# Substitutions in a minibinder against a Microviridae nonstructural protein

The target is a nonstructural protein from Microviridae sp., or possibly one domain of it.

Target sequence: MLMQVFSILDVKTGAFGSPFFAFNVSVAQRNVAAAVRDGESMLSKFPGDFQLFQIGSFDDGSGLLEPMVPPLAVCNVASLREVVHAS

Starting binder sequence: SEEEEDEEEDEEDYARIKRLRSELSRIYRSKLSPKERLKLYMALLRKAREFKASVTNPFIRDMIDNLMFTIRFYGKPALREWLAENQ

Predicted structure:
């Protein structure tokens, strides 16, 4: 199965966070939206300072990791405070 | 019908986003000087802005906004490299 790889950029520091997997962009957005609603994190307190990026893909059948060159911005985390409609 | 025409326009708009992302990758991977890369990033940003002006679908407009963010994100290092070379 081909999984997608994401990271959240802290725009203020210019640093990308630890990568994480999701089946697609919509699932990644939903997972980040849940983290924003948690209320305990910097994502919750300053969501406009964070940008979700797609950075690659991973095939769990072959073990092949492919980078996305360059990584691409998906959305600003602040946009995920609203309900995201299923696509 | 109008709904079928809208879907065909959206499909063309999605294809155009894919082509613009490919252009971004080509600039990013190029062996051009920082000044020349910056010039190409600026031209690509203008192209994306003009494309957004022709699009009404809010999901596609959001994808274009994130592409514009990505272009600016990689344009800044090219500018810094160019300035460092001229010192």
């Amino acid at each position: 199965m081909l999984m997608q790889v994401f990271s959240i950029l802290d725009v203020k520091t210019g640093a990308f966070g630890s990568p994480f997997f999701a089946f697609n962009v919509s699932v990644a957005q939903r997972n980040v939206a849940a983290a924003v609603r948690d209320g305990e994190s910097m994502l919750s307190k300053f969501p406009g300072d964070f940008q979700l990026f797609q950075i690659g893909s991973f095939d769990d059948g072959s073990g092949l990791l492919e980078p996305m060159v360059p990584p691409l911005a998906v959305c600003n985390v602040a946009s995920l405070r609203e309900v995201v409609h299923a696509s | 019908s109008e709904e079928e025409e809208d879907e065909e326009e959206d499909e063309e708009d999605y294809a155009r986003i894919k082509r613009l992302r490919s252009e971004l990758s080509r600039i990013y991977r190029s062996k051009l000087s920082p000044k020349e890369r910056l010039k190409l990033y600026m031209a690509l940003l203008r192209k994306a802005r003009e494309f957004k002006a022709s699009v009404t679908n809010p999901f596609i407009r959001d994808m274009i906004d994130n592409l514009m963010f990505t272009i600016r994100f990689y344009g800044k290092p090219a500018l810094r490299e160019w300035l460092a070379e001229n010192q």

All structures and changes in binding described here come from computation, not measurement.

## 1. Ser25Ile + Tyr28Arg + Phe73Val

Once Ser25Ile + Tyr28Arg + Phe73Val is introduced, the predicted interaction with the target is severely undermined, and the binder cannot be placed with confidence. In the starting design, the first incumbent, Ser25 in helix 1 hydrogen-bonds to the backbone of target Val69, and Tyr28 rests on target Val69 and Pro70. Phe73, in helix 3, lies against target Leu9, Phe16 and Phe53. Removing a hydroxyl and both aromatic rings plausibly strips away much of the binding surface, although the three effects cannot be separated.

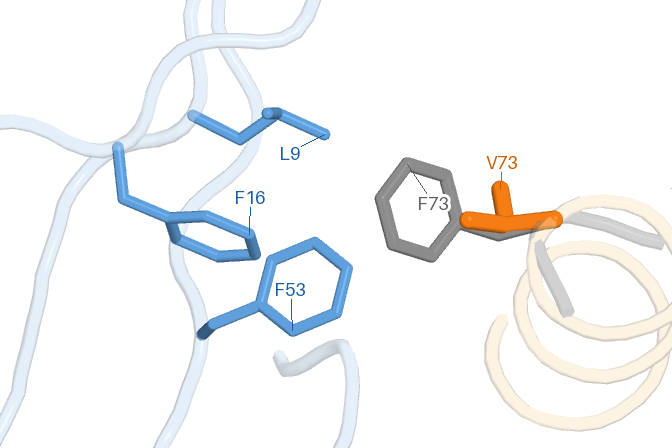
Phe73Val beside target Leu9, Phe16 and Phe53, with the candidate overlaid on the earlier pose (old side chain gray, new side chain orange, target residues blue). In every panel, a dashed line is a polar contact in that particular model; the discussion ignores those that don't recur across predictions.

## 2. Arg46Lys

With Arg46Lys, the modelled complex seems about as tightly bound as the incumbent. Position 46, in helix 2, makes no persistent target contact with either side chain, and the positive charge is conserved. A hydrogen bond from binder Asn66 to target Gln51 disappears at no evident cost. The starting design remains the incumbent.

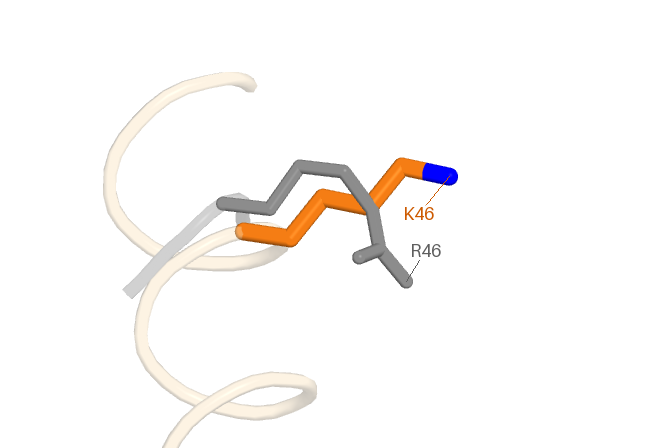
Arg46Lys, with no target residue near enough to be shown.

## 3. Tyr28Gly

With Tyr28Gly, predicted binding comes out far weaker than for the incumbent, and no reliable pose emerges. Glycine leaves nothing to cover target Val69 and Pro70, and it may also destabilize helix 1. Aromatic rings pack well against proline, so Tyr28 probably anchors the binder on this target loop. The tyrosine is retained.

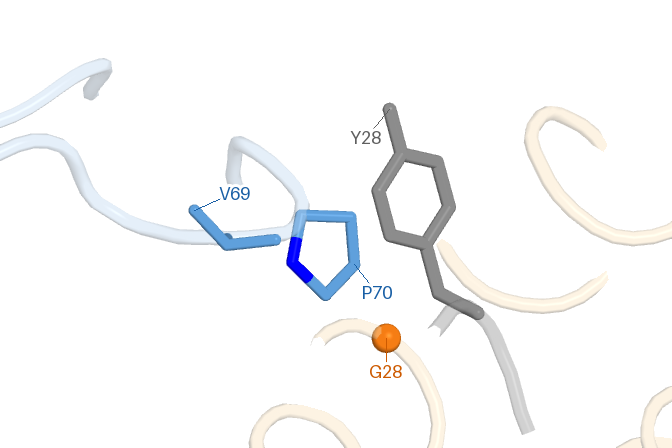
Tyr28Gly next to target Val69 and Pro70.

## 4. Leu24Ile + Thr70Asn

Once Leu24Ile + Thr70Asn is in place, the computed interaction is strengthened. In helix 3, Asn70 keeps the threonine's packing on target Leu72 and its hydrogen bond to the target Ala73 backbone, and now also packs against that alanine. An amide can both donate and accept hydrogen bonds, which suits an exposed strand backbone. In helix 1, Leu24 sits on target Pro70, whereas Ile24 only grazes Pro70 and Leu72.

Binder Ser25 and Arg29 lose their contacts with target Val69, and binder Asn66 loses its bond to target Gln51. The gain may reflect a closer fit at position 70, but neither substitution is tested alone. Both enter the new incumbent.

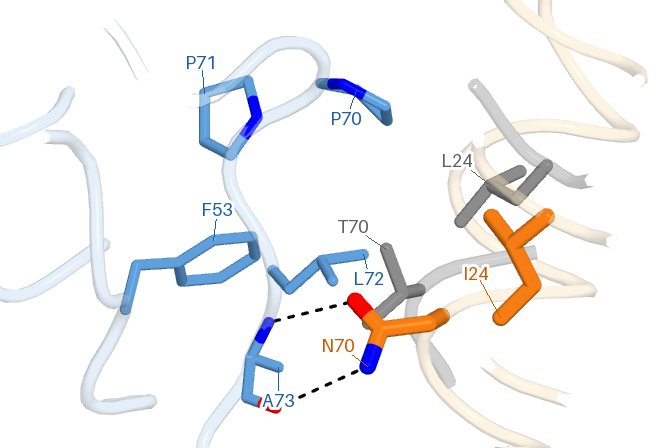
Thr70Asn and Leu24Ile with target Phe53, Pro70, Pro71, Leu72 and Ala73.

## 5. Asn66His + Asn70Gln + Tyr74Trp

With Asn66His + Asn70Gln + Tyr74Trp, the complex seems far more loosely bound in the prediction, which finds no dependable pose. In the incumbent, these helix 3 residues hydrogen-bond to the target backbone: Asn66 at Val74, Asn70 at Ala73 and Tyr74 at Pro71. Each replacement is larger, and tryptophan lacks the tyrosine hydroxyl. Crowding or misaligned polar groups could explain the loss, and the candidate is discarded.

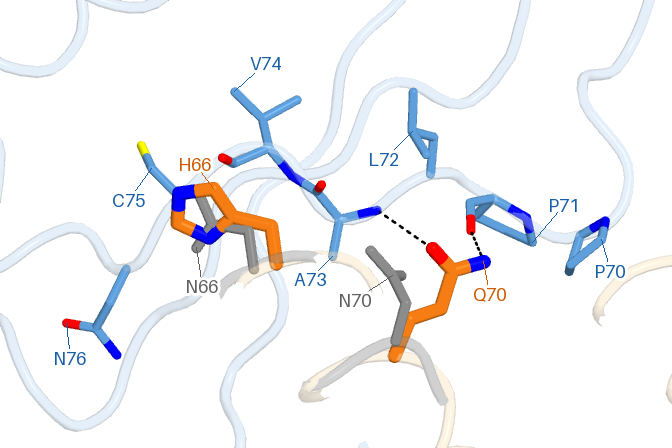
Asn66His and Asn70Gln along target residues Pro70 to Asn76.

## 6. Asp13Asn

With Asp13Asn, computed binding comes out stronger than for the incumbent. Neither residue at this helix 1 position engages the target consistently, so the contacts offer no explanation. Removing a negative charge might alter the helix or its longer-range electrostatics. Asn13 is carried forward with Ile24 and Asn70.

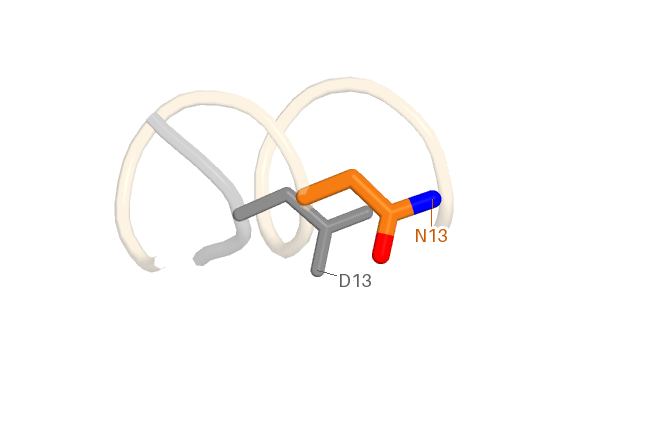
Asp13Asn, with no target residue within drawing range.

## 7. Phe59Asn + Arg80Asp

Once Phe59Asn + Arg80Asp is made, the predicted interaction is greatly undermined. Both positions lie in helix 3, and neither has a lasting target contact before or after. The cause may be indirect, since asparagine and aspartate are relatively poor helix formers, and the pair also removes an aromatic ring and reverses a charge. The incumbent stands.

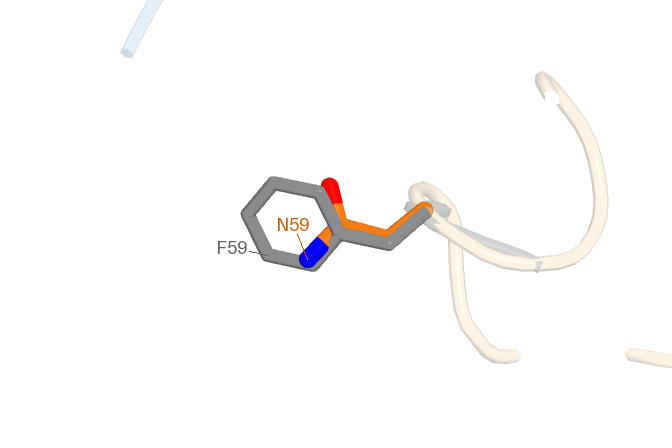
Phe59Asn, with the previous binder overlaid on the new pose and no target residue close enough to draw.

## 8. Arg21Glu + Phe69Gln

With Arg21Glu + Phe69Gln, the modelled complex seems much more loosely bound. In the incumbent, Arg21 of helix 1 packs on target Leu72 and hydrogen-bonds to the target Ala73 backbone. Glutamate keeps the packing but cannot donate that bond. In helix 3, Phe69 covers target Gln51, Phe53 and Ala73, whereas Gln69 makes no stable contact, and binder Phe73 also loses target Leu9.

Binder Ile24 gains packing on target Pro70 and binder Ser25 regains its bond to target Val69, evidently without compensating. Either substitution could be responsible, and neither is kept.

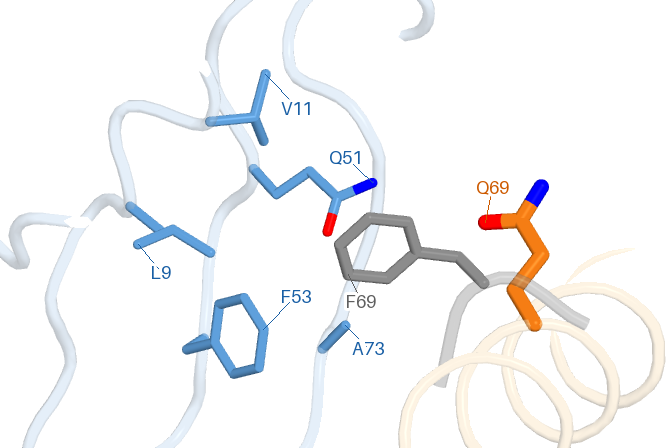
Phe69Gln facing target Leu9, Val11, Gln51, Phe53 and Ala73.

## 9. Arg21Lys

With Arg21Lys, predicted binding comes out weaker than for the incumbent. Lysine preserves the charge and the packing on target Leu72, but not the hydrogen bond to the target Ala73 backbone. Binder Asn66 loses a bond to the same backbone and binder Phe69 loses target Phe53, while binder Ser25 bonds to target Val69 again. The reach and shape of the guanidinium group appear to matter beyond its charge, and Arg21 stays.

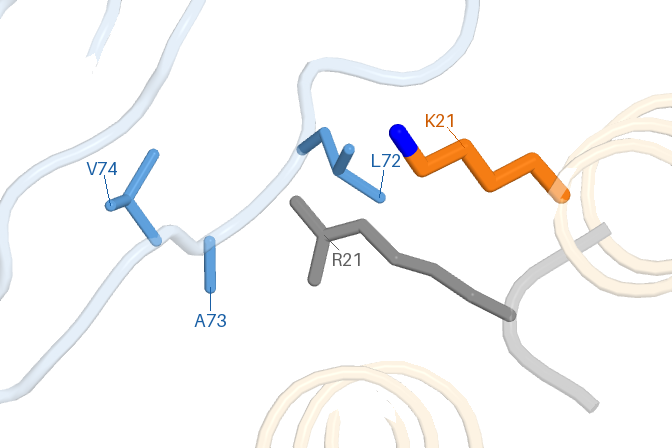
Arg21Lys beside target Leu72, Ala73 and Val74.

## 10. Arg29Gln

Once Arg29Gln is made, the interaction is predicted to be undermined. In this incumbent, Arg29 of helix 1 hydrogen-bonds to the backbone of target Val69. Glutamine keeps that bond and adds packing on the same valine, so the contacts do not account for the decline. The incumbent is unchanged.

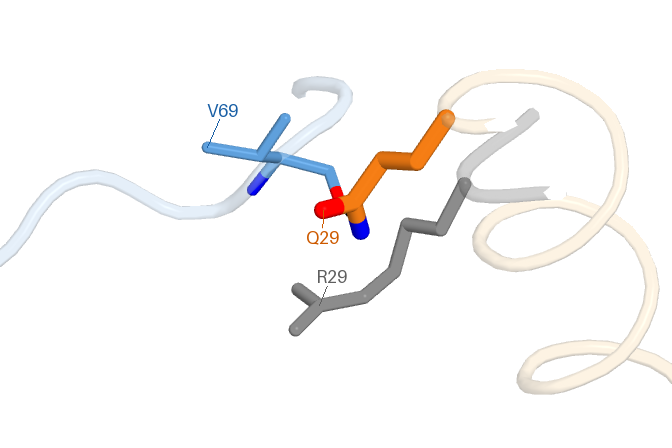
Arg29Gln next to target Val69.

## 11. Arg29Gln + Asn66Ala + Trp82Val

With Arg29Gln + Asn66Ala + Trp82Val, the computed complex seems more tightly bound. Gln29 maintains the backbone bond to target Val69. Ala66 gives up the asparagine's hydrogen bonds to the backbone of target Ala73 and Val74 but still packs on Val74. Position 82, in helix 3, has no regular target contact in either form. In this model, binder Arg21 also hydrogen-bonds to target Gln54.

Because Arg29Gln alone is unfavorable, the gain probably comes from the other substitutions or from the combination. One possibility is that alanine, being small and helix-favoring, seats helix 3 better against the target strand. All three pass into the new incumbent.

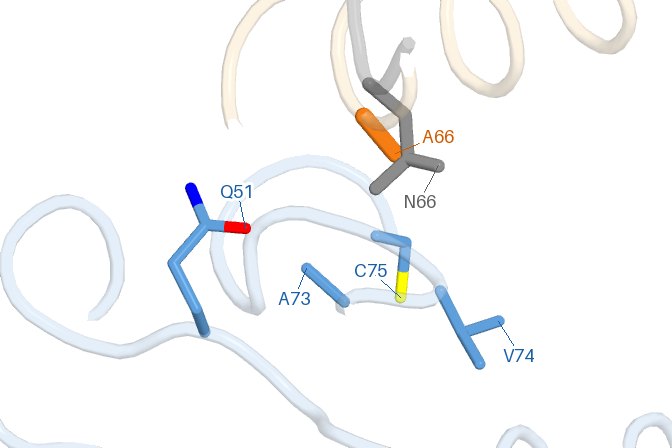
Asn66Ala with target Gln51, Ala73, Val74 and Cys75.

## 12. Ile60Thr + Asp62Ser

With Ile60Thr + Asp62Ser, binding is expected to be far weaker than for the incumbent. In helix 3, position 60 stays clear of the target, while Ser62 forms a hydrogen bond with target Ser79, against which Asp62 only packs. Binder Ala66 gains target Cys75, but binder Phe69 loses target Ala73 and binder Phe73 loses target Phe53. The helix may shift, trading aromatic packing for a less useful peripheral bond. The pair is dropped.

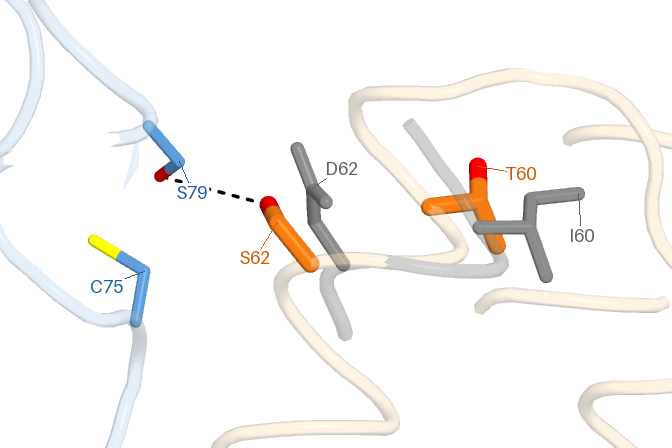
Asp62Ser and Ile60Thr with target Cys75 and Ser79.

## 13. Arg21Lys + Pro77Lys

Once Arg21Lys + Pro77Lys is introduced, the modelled interaction is sharply undermined. The incumbent's Arg21 links target Gln54, Leu72 and the Ala73 backbone, whereas Lys21 holds none of them steadily. The bond from binder Ser25 to target Val69 returns. Position 77 makes no sustained target contact, although replacing its proline could reshape helix 3. Loss of the arginine's contacts is the most visible explanation, and the incumbent is retained.

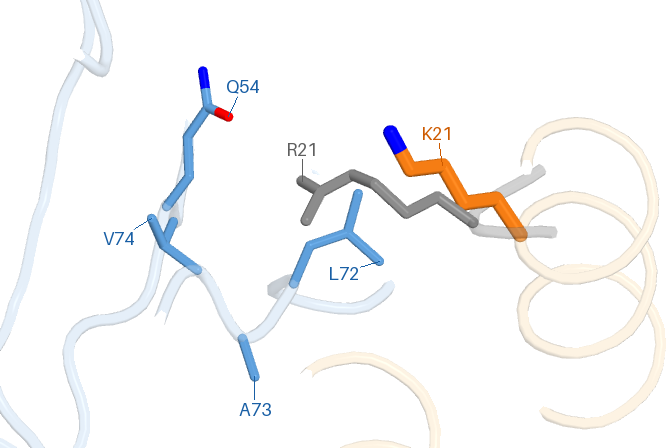
Arg21Lys near target Gln54, Leu72, Ala73 and Val74.

## 14. Tyr28Asn + Phe59Trp + Phe73Glu

With Tyr28Asn + Phe59Trp + Phe73Glu, the complex is predicted to be far more loosely bound, and its arrangement is uncertain. Asn28 removes the ring covering target Val69 and Pro70, and Glu73 puts a charge where phenylalanine meets the nonpolar target residues Leu9 and Phe53. Phe59 only brushes target Val83, so the effect of enlarging it is unclear. The result agrees with the earlier losses on replacing Tyr28, and nothing is carried forward.

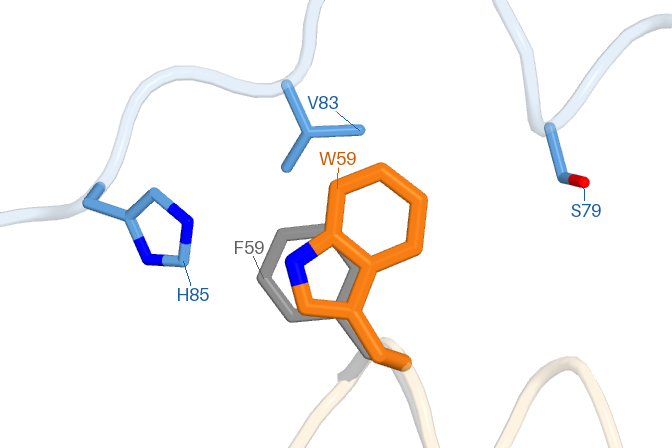
Phe59Trp near target Ser79, Val83 and His85, with the candidate overlaid on the earlier pose.

## 15. Arg21Lys + Ser54Thr

With Arg21Lys + Ser54Thr, computed binding comes out much weaker than for the incumbent. Lys21 packs on target Leu72 but bonds to neither target Gln54 nor the target Ala73 backbone, while binder Ser25 again bonds to target Val69. Binder position 54, in helix 2, has no consistent target contact as serine or threonine. The missing arginine bonds are the likelier cause, and the incumbent stands.

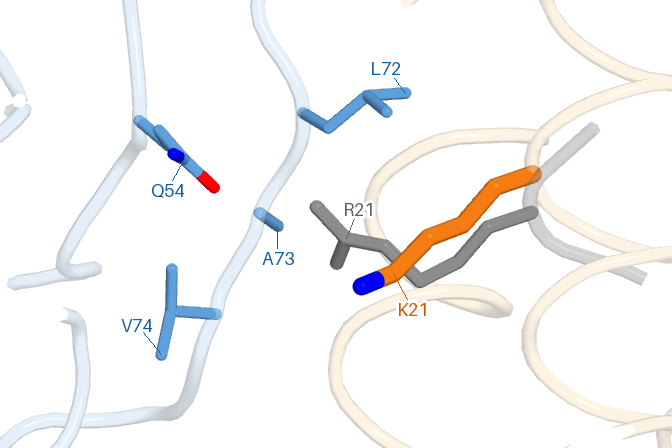
Arg21Lys alongside target Gln54, Leu72, Ala73 and Val74.

## 16. Arg21Lys + Lys39Asp

Once Arg21Lys + Lys39Asp is made, the predicted interaction is heavily undermined. Lys21 again retains only the packing on target Leu72, and the charge reversal in helix 2 involves no steady target contact. Binder Ala66 picks up target Ala73 and Cys75 as binder Phe69 loses Ala73, an exchange that apparently cannot replace the arginine's hydrogen bonds. Neither substitution is adopted.

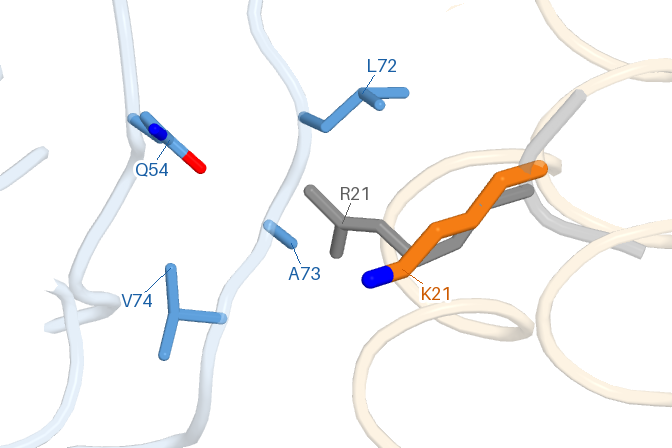
Arg21Lys shown with target Gln54, Leu72, Ala73 and Val74.

## 17. Arg21Lys

With Arg21Lys alone in this incumbent, the modelled complex seems far more loosely bound. The hydrogen bonds to target Gln54 and the target Ala73 backbone vanish, while packing on target Leu72 persists. This substitution thus suffices for a large loss, and its partners in candidates 13, 15 and 16 cannot be judged harmful from those results. The penalty exceeds that in candidate 9, perhaps because the Gln54 bond is now also at stake. Arg21 is kept.

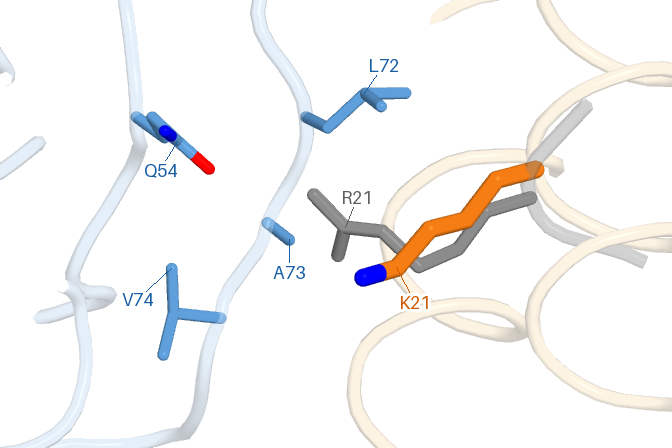
Arg21Lys opposite target Gln54, Leu72, Ala73 and Val74.

## 18. Arg21Lys + Tyr74Gln

With Arg21Lys + Tyr74Gln, predicted binding comes out far weaker than for the incumbent. Lys21 once more keeps only target Leu72. Gln74 still packs on target Pro70 but lacks the tyrosine's bond to the target Pro71 backbone, which binder Asn70 now engages. Binder Ser25 bonds to target Val69, and binder Ala66 takes over from Phe69 on target Ala73. Since Arg21Lys is so costly by itself, the effect of Tyr74Gln is unresolved. The incumbent remains.

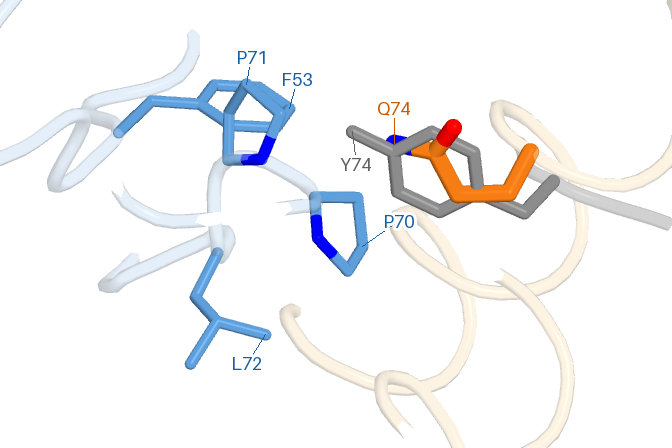
Tyr74Gln with target Phe53, Pro70, Pro71 and Leu72.

## The resulting design and what the predictions favor

The best design is candidate 11, which carries Asp13Asn + Leu24Ile + Arg29Gln + Asn66Ala + Thr70Asn + Trp82Val. It is predicted to bind far more strongly than the starting design, and its interface is modelled with confidence.

Final binder sequence: SEEEEDEEEDEENYARIKRLRSEISRIYQSKLSPKERLKLYMALLRKAREFKASVTNPFIRDMIDALMFNIRFYGKPALREVLAENQ

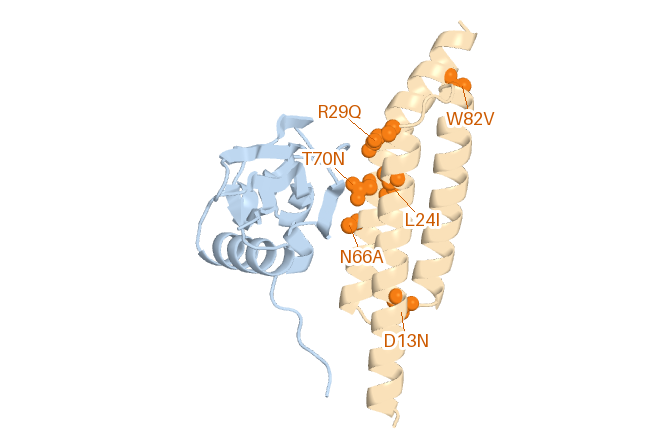
The final complex, with the target pale blue, the binder pale orange and the side chains that differ from the start as orange spheres.

The predictions favor a binder whose helices 1 and 3 follow the target's loop and strand from Val69 to Val74, combining nonpolar packing with backbone hydrogen bonds. Single substitutions give the firmest evidence at two binder positions. Position 21 favors arginine, which lies on target Leu72 and bonds to target Gln54 and the Ala73 backbone in a way lysine does not reproduce. Position 28 favors a large ring such as tyrosine over target Val69 and Pro70.

Evidence elsewhere comes from combined substitutions. Binder Phe69 and Phe73 cover the patch around target Leu9 and Phe53, with Phe69 also reaching target Val11, Gln51 and Ala73. Binder Tyr74 rests on target Pro70 and bonds to the Pro71 backbone. Compact residues suit the target strand, with binder Ala66 against Val74, Asn70 bonded to the Ala73 backbone and Ile24 on Leu72. At the margins, binder Gln29 bonds to the target Val69 backbone and binder Asp62 touches target Ser79.

The predictions argue against replacing Arg21, exchanging the interface aromatics for small or polar residues, and enlarging binder positions 66, 70 and 74 together. Extra peripheral hydrogen bonds, from binder position 25 or 62, do not make up for lost central contacts. Positions away from the target also need care, since changes confined to them move predicted binding in both directions.